# Design review: a minibinder against a TFIIB-type zinc ribbon-containing protein

The target was a TFIIB-type zinc ribbon-containing protein, or possibly one domain of it. Its site combined a strand surface, a cysteine-bearing loop and a patch of helices.

Target sequence: MSATPVRFRDPLSKEYEFTDSMLVRCPRCDGMAHFDRRPADAPDAHGMSYRQLRLVCPSCGLVRNSSCAQGRCAHPVLWLRTRTRHGEVWAYNLEHLDLLRRFVAASLRERPPWYERGRKMTYVARLPAWIKRAKNRDEVLRAIDRIRASVLTG

Starting minibinder, 67 residues: MRPSALLEAYAGAYRALMKGPFTEEERAQIRRRWVRNLRRRAEESGDPELRRILEYTAEELEAYLRQ

Computed backbone of the complex, before any changes:
Amino acid sequence: MSATPVRFRDPLSKEYEFTDSMLVRCPRCDGMAHFDRRPADAPDAHGMSYRQLRLVCPSCGLVRNSSCAQGRCAHPVLWLRTRTRHGEVWAYNLEHLDLLRRFVAASLRERPPWYERGRKMTYVARLPAWIKRAKNRDEVLRAIDRIRASVLTG
Amino acid sequence: MRPSALLEAYAGAYRALMKGPFTEEERAQIRRRWVRNLRRRAEESGDPELRRILEYTAEELEAYLRQ
């Protein structure tokens, strides 16, 4: 019995790093759309910062541009999501989903020593316990793969 | 919206999607589907100018995405 362990090293990404580019449900036709948020503009003369938003739906052709005040930017319902008996598996975009998949699939998950001492709250560190449990690995992987497959048909 | 703006929006959305871990065959499948959707919308358009813009966008997107 010898299998090469699949190792995961936490890249220390924060969840918010994935929110600038999202796959979402189109508000007009419910097809798969892309939602883009640019970094906040420099504050205006009144100290207000804004983000420019764009939605593109290939199914119905909708292109919508808008803006929102920094800190108040909502996004449409995410496309990359599915329910399991334990809770919802979801991601903002495919890079995010891939990070989750690599974490769940790994047989070895490096935990740097500073996790015990520090306050580092990376995306991976904050995942719900049921996603992290080895006994749920295959179920969570199947959910992730269902989500990924939905992009090919969406 | 200008035709170049529509093309830029679609290309940007495609590039963001392709950051996912797809095989080359899966990437080709997605490219074909997106181009087909634009062409279908052009066929459904009752406005000749919009139809021409959508057809142009589909052709340019297909060429751009193969690069």

The binder's first helix lay across target H34, V56 and P58, and the following loop met target L94, D98 and R148. Its second helix ran from target R148 and L152 to C60. All structures and binding outcomes here came from computation rather than experiment. Each variant was made from, and compared with, the incumbent, the best design up to that point.

## 1. E26M/R41S

In the binder's second helix, E26 formed a salt bridge with target R148 and touched L152. Binder R41 lay against target C60 and hydrogen-bonded to its backbone, near the like charge of R28. The variant was a poorer predicted binder. It could not be placed on the target with confidence, so contacts offered no explanation.

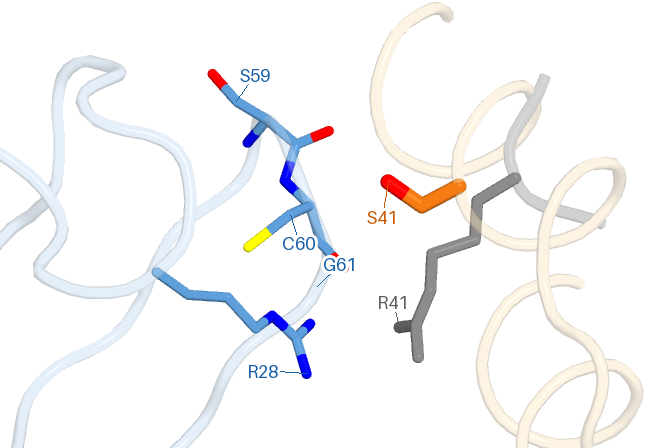
R41S beside target R28 and C60, with the old side chain gray, the new one orange and target residues blue. These views use one predicted model apiece and draw its polar contacts as dashes; the text follows the consensus of the predictions, so the two can differ.

## 2. K19H/F22W

Binder K19, in the first helix, touched target E95, while F22, in the binder's loop, rested on target L94, R148, V151 and L152. Predicted binding was about the same, and the starting design stayed. Both new residues kept those partners, suggesting that there was room for a larger ring but little to gain from it.

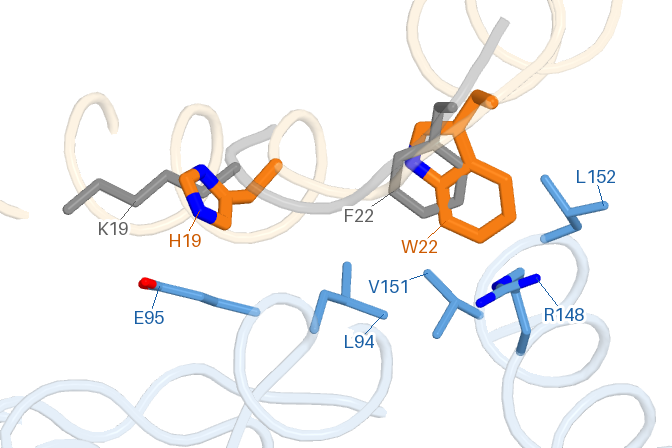
F22W and K19H with target L94, E95, R148, V151 and L152.

## 3. P21I

In the binder's loop, P21 sat against target D98, and its backbone hydrogen-bonded to target R148. The substitution gave a better predicted binder, which became the incumbent. I21 only grazed those residues, but binder Q29 gained a hydrogen bond to the backbone of target L152. Removing proline's constraint may have let the neighboring helix settle differently.

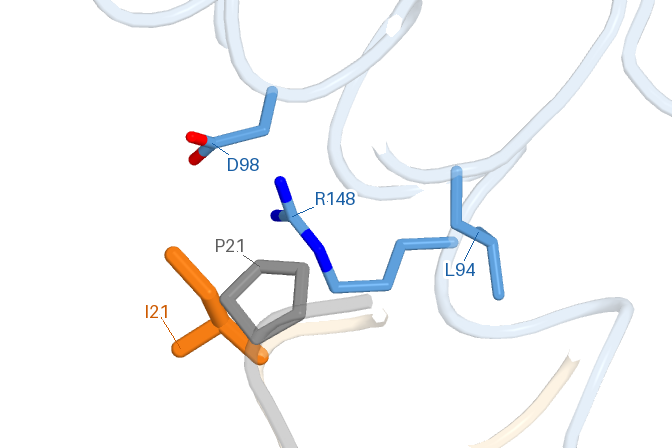
P21I with target L94, D98 and R148.

## 4. F22L/R41I

Binder F22 covered the target's helical patch, and binder R41 contacted target C60 and G61, still close to R28. This variant was a far better predicted binder, and both substitutions were carried forward.

L22 kept only target L94, while I41 lay on target C60 without the backbone hydrogen bond. Isoleucine plausibly removed charge repulsion while preserving nonpolar contact, which the small serine of variant 1 could have supplied less well. Neither substitution was tried alone, so the credit could not be divided.

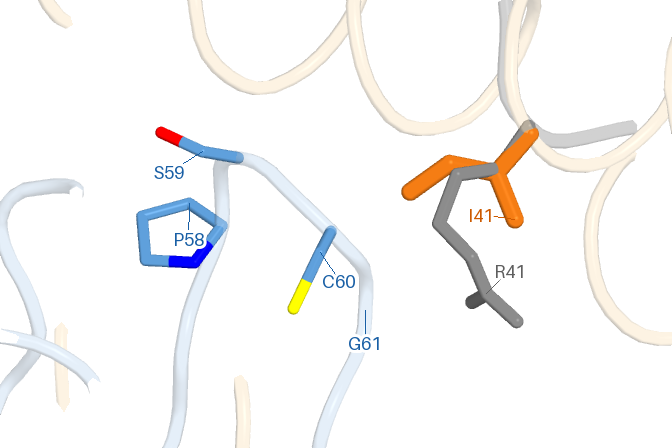
R41I with target P58, S59, C60 and G61.

## 5. Y10I

Y10, in the binder's first helix, lay over target V56 and P58 and hydrogen-bonded to the C57 backbone. Isoleucine made a poorer predicted binder. It merely brushed target V56, and binder N37 shifted from target P58 to S59. A shorter, branched side chain probably could not cover the surface that the ring had reached.

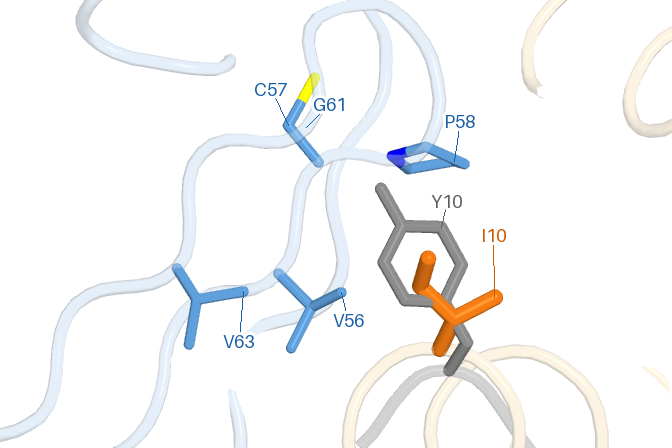
Y10I with target V56, C57 and P58.

## 6. Y10T/W34A

Binder Y10 and W34 met target P58 from the first and second helices, respectively. The result was a poorer predicted binder. T10 scarcely reached target V56 and P58, A34 had no stable contact, and the first helix lost touch with target E95. Aromatic faces pack well against proline, so losing the rings was a likely cause, even though binder Y14 gained contact with P58.

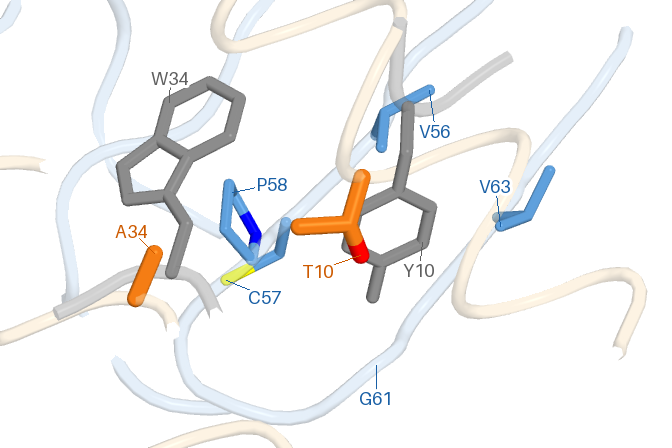
Y10T and W34A with target V56, C57 and P58.

## 7. K19R/T23M

Binder K19 touched target E95, and T23, in the binder's loop, grazed target R148. The variant was a comparable predicted binder and was not kept. R19 added a salt bridge to E95, while M23 remained peripheral. Exposed charge pairs compete with water, which may explain why the bridge brought no evident gain.

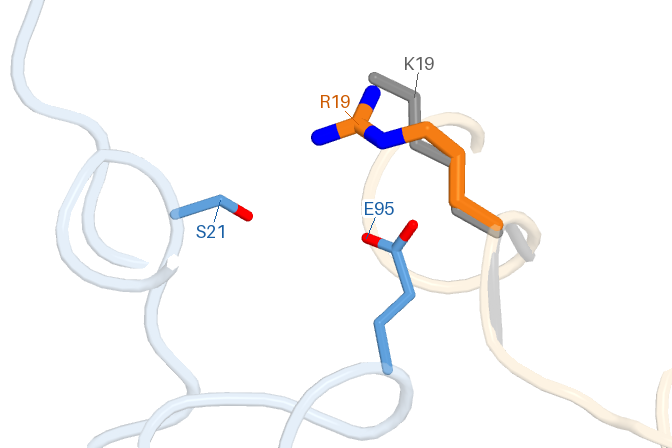
K19R with target S21 and E95.

## 8. I30L/N37W

In the binder's second helix, I30 touched target L152, while N37 sat against target P58 and hydrogen-bonded to its backbone. Together the substitutions produced a far poorer predicted binder. L30 reached target V151 as well as L152. W37 touched P58 without the hydrogen bond, and binder Y10 lost its hold on target C57 and P58. The bulky tryptophan may have crowded that loop, though its effect was not isolated.

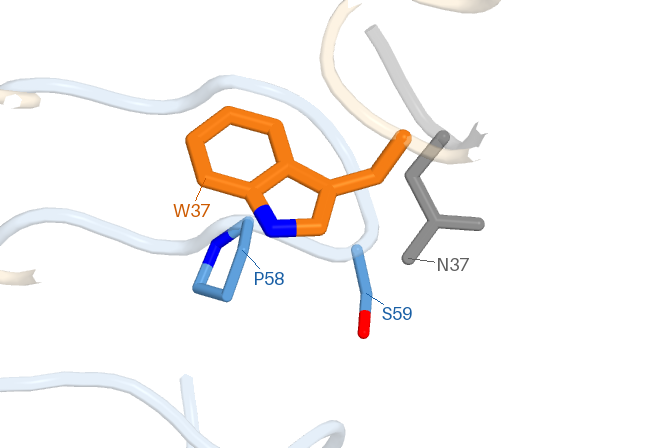
N37W with target P58 and S59.

## 9. I21P

In the incumbent, binder I21 lay against target D98, with a backbone hydrogen bond to target R148. Restoring proline left predicted binding essentially unchanged, and I21 stayed. P21 kept both interactions and also touched target L94 and E95, which binder L17 and K19 respectively lost. Isoleucine's earlier advantage apparently did not persist once F22L/R41I was present.

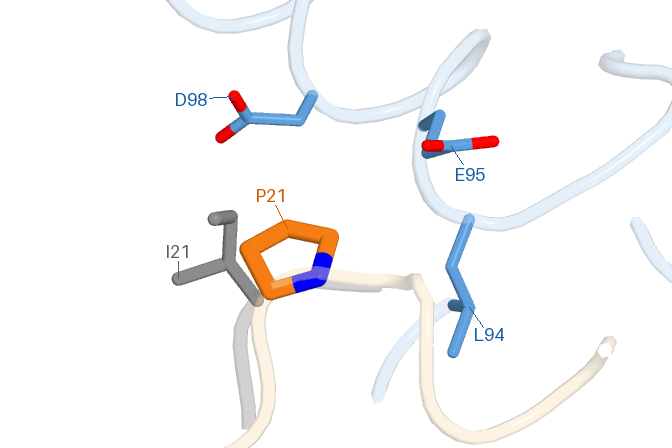
I21P with target L94, E95 and D98.

## 10. I21S

Serine replaced the same binder residue, next to target D98 and R148. This was neither a better nor a poorer predicted binder, so the incumbent stood. Binder S21 hydrogen-bonded to both through its backbone, suggesting that the main chain mattered more here than the side chain.

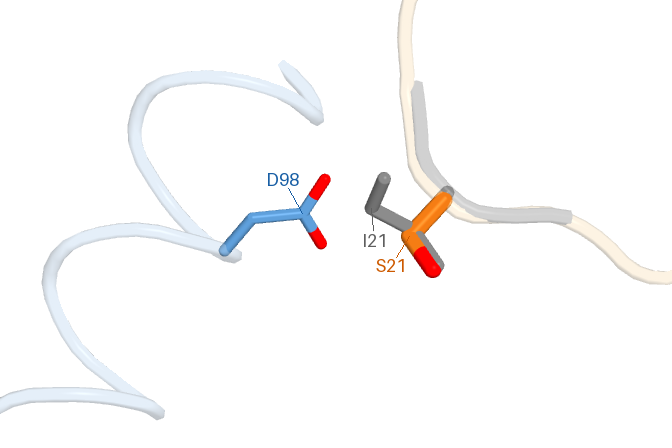
I21S with target D98.

## 11. R33Q/N37V

From the binder's second helix, R33 and N37 hydrogen-bonded to the backbones of target L152 and P58, respectively. A far poorer predicted binder resulted. No reliable arrangement of the complex emerged, leaving the new contacts unknown. Valine lacks asparagine's hydrogen-bonding amide, a possible cause, but this variant could not separate the substitutions.

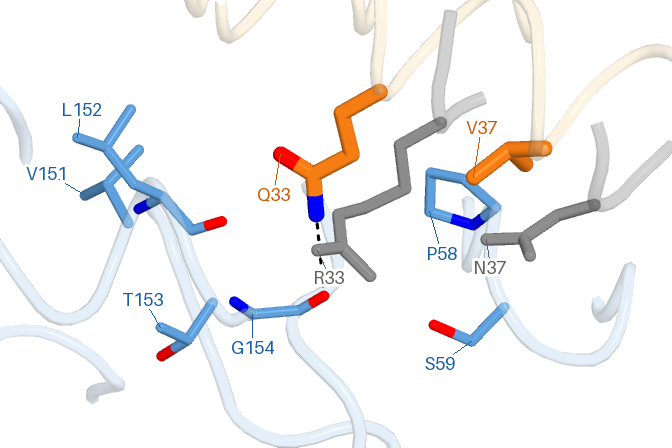
R33Q and N37V with target P58, S59, V151 and L152.

## 12. Y10F/E26D

Binder Y10 covered target V56 and P58 and bonded to the C57 backbone, while binder E26 paired with target R148 and touched L152. The variant was a similar predicted binder and was not adopted.

F10 lost the hydrogen bond but lay across target V56, C57, P58 and G61. D26 kept L152 without the salt bridge. Unless opposing effects cancelled, an aromatic ring at position 10 and an acid at position 26 seemed sufficient.

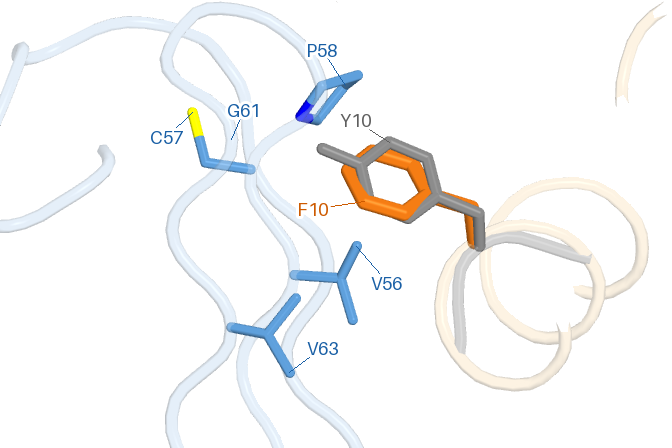
Y10F with target V56, C57, P58 and G61.

## 13. E26F

Binder E26, the partner of target R148 and L152, was next changed alone. With phenylalanine, the design was a far poorer predicted binder. The ring contacted target R148, V151 and L152, but the salt bridge disappeared. Binder K19 also lost target E95, and binder I21 lost its interactions with target D98 and R148. The added packing apparently could not offset the missing charge and the disturbed loop.

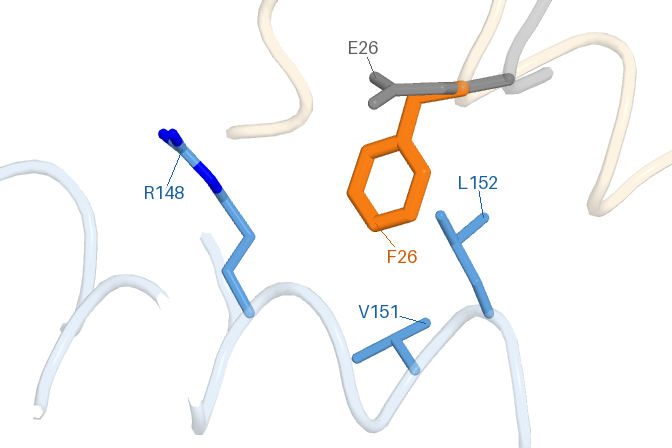
E26F with target R148, V151 and L152.

## 14. E26I

Isoleucine replaced the same binder glutamate, beside target R148 and L152. This too was a far poorer predicted binder. I26 touched only L152, which binder Q29 and I30 no longer engaged. Since aspartate had been tolerated alongside Y10F, negative charge near R148 probably mattered more than a direct salt bridge.

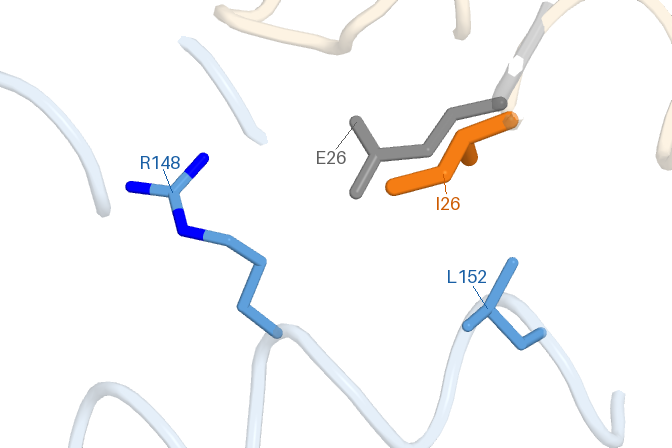
E26I with target R148 and L152.

## 15. R33L

Binder R33 hydrogen-bonded to the backbone of target L152, near the target's C terminus. Leucine gave a roughly equivalent predicted binder, and R33 was retained. L33 rested on target T153 instead. The hydrogen bond thus looked dispensable, which pointed toward N37V in variant 11 without clearing R33Q.

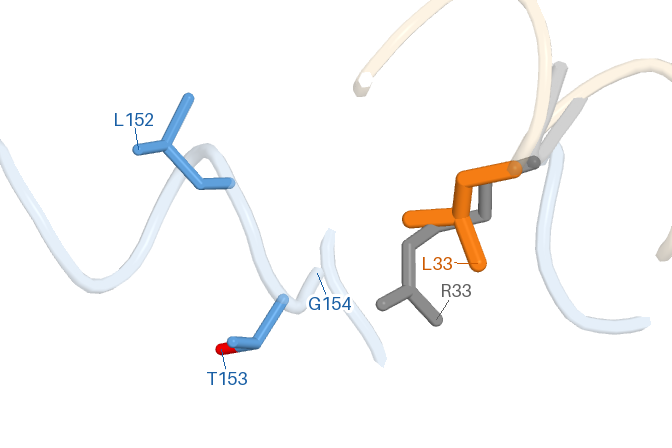
R33L with target L152, T153 and G154.

## 16. A58D

A58, in the binder's fourth helix, made no lasting contact with the target. The variant was a better predicted binder and became the incumbent. D58 also lay outside the interface, but the first helix's contacts shifted. Binder L6 reached target G61, binder A9 moved from target R54 to V56, and binder Y10 left target V56 and switched its hydrogen bond from C57 to P58. The effect was presumably indirect, and the contacts did not reveal its cause.

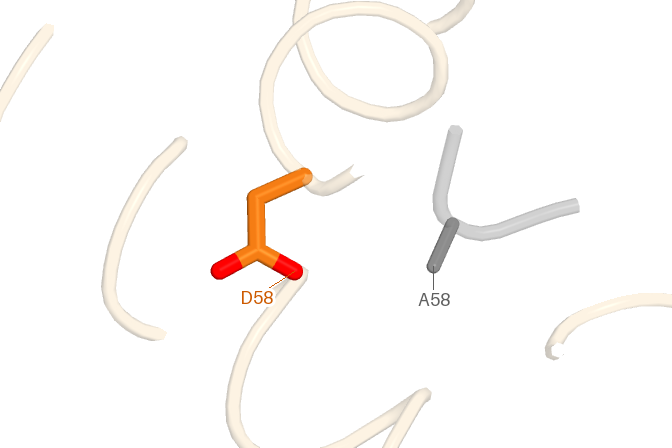
A58D, with the old binder laid onto the new pose and no target residue close enough to be drawn.

## The final design

The best design was variant 16, which carried P21I/F22L/R41I/A58D. It was a far better predicted binder than the start, with a confidently modelled interface.

Final sequence: MRPSALLEAYAGAYRALMKGILTEEERAQIRRRWVRNLRRIAEESGDPELRRILEYTDEELEAYLRQ

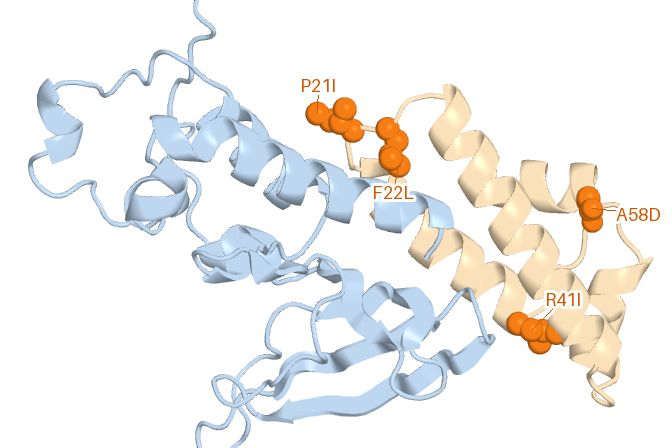
The whole final complex, with the target pale blue, the binder pale orange and side chains that differ from the start as orange spheres.

## What the target wanted

Around target P58, the predictions favored an aromatic residue at binder position 10 and asparagine at 37, alongside W34. Beside target C60 they favored isoleucine over arginine at binder position 41, together with leucine at 22 against target L94. Positions 22, 34, 37 and 41 were only changed in pairs, so those preferences were less certain.

Near target R148, the predictions favored an acid at binder position 26. Binder A13, A16 and L17, which were never varied, supplied nonpolar contact, as did I30. Positions 19, 21, 23 and 33 tolerated some change in the later designs, and aspartate was favored at 58, outside the interface.

The changes to avoid, by these predictions, were hydrophobic residues at binder position 26, smaller nonaromatic residues at 10 and, probably, tryptophan or valine at 37.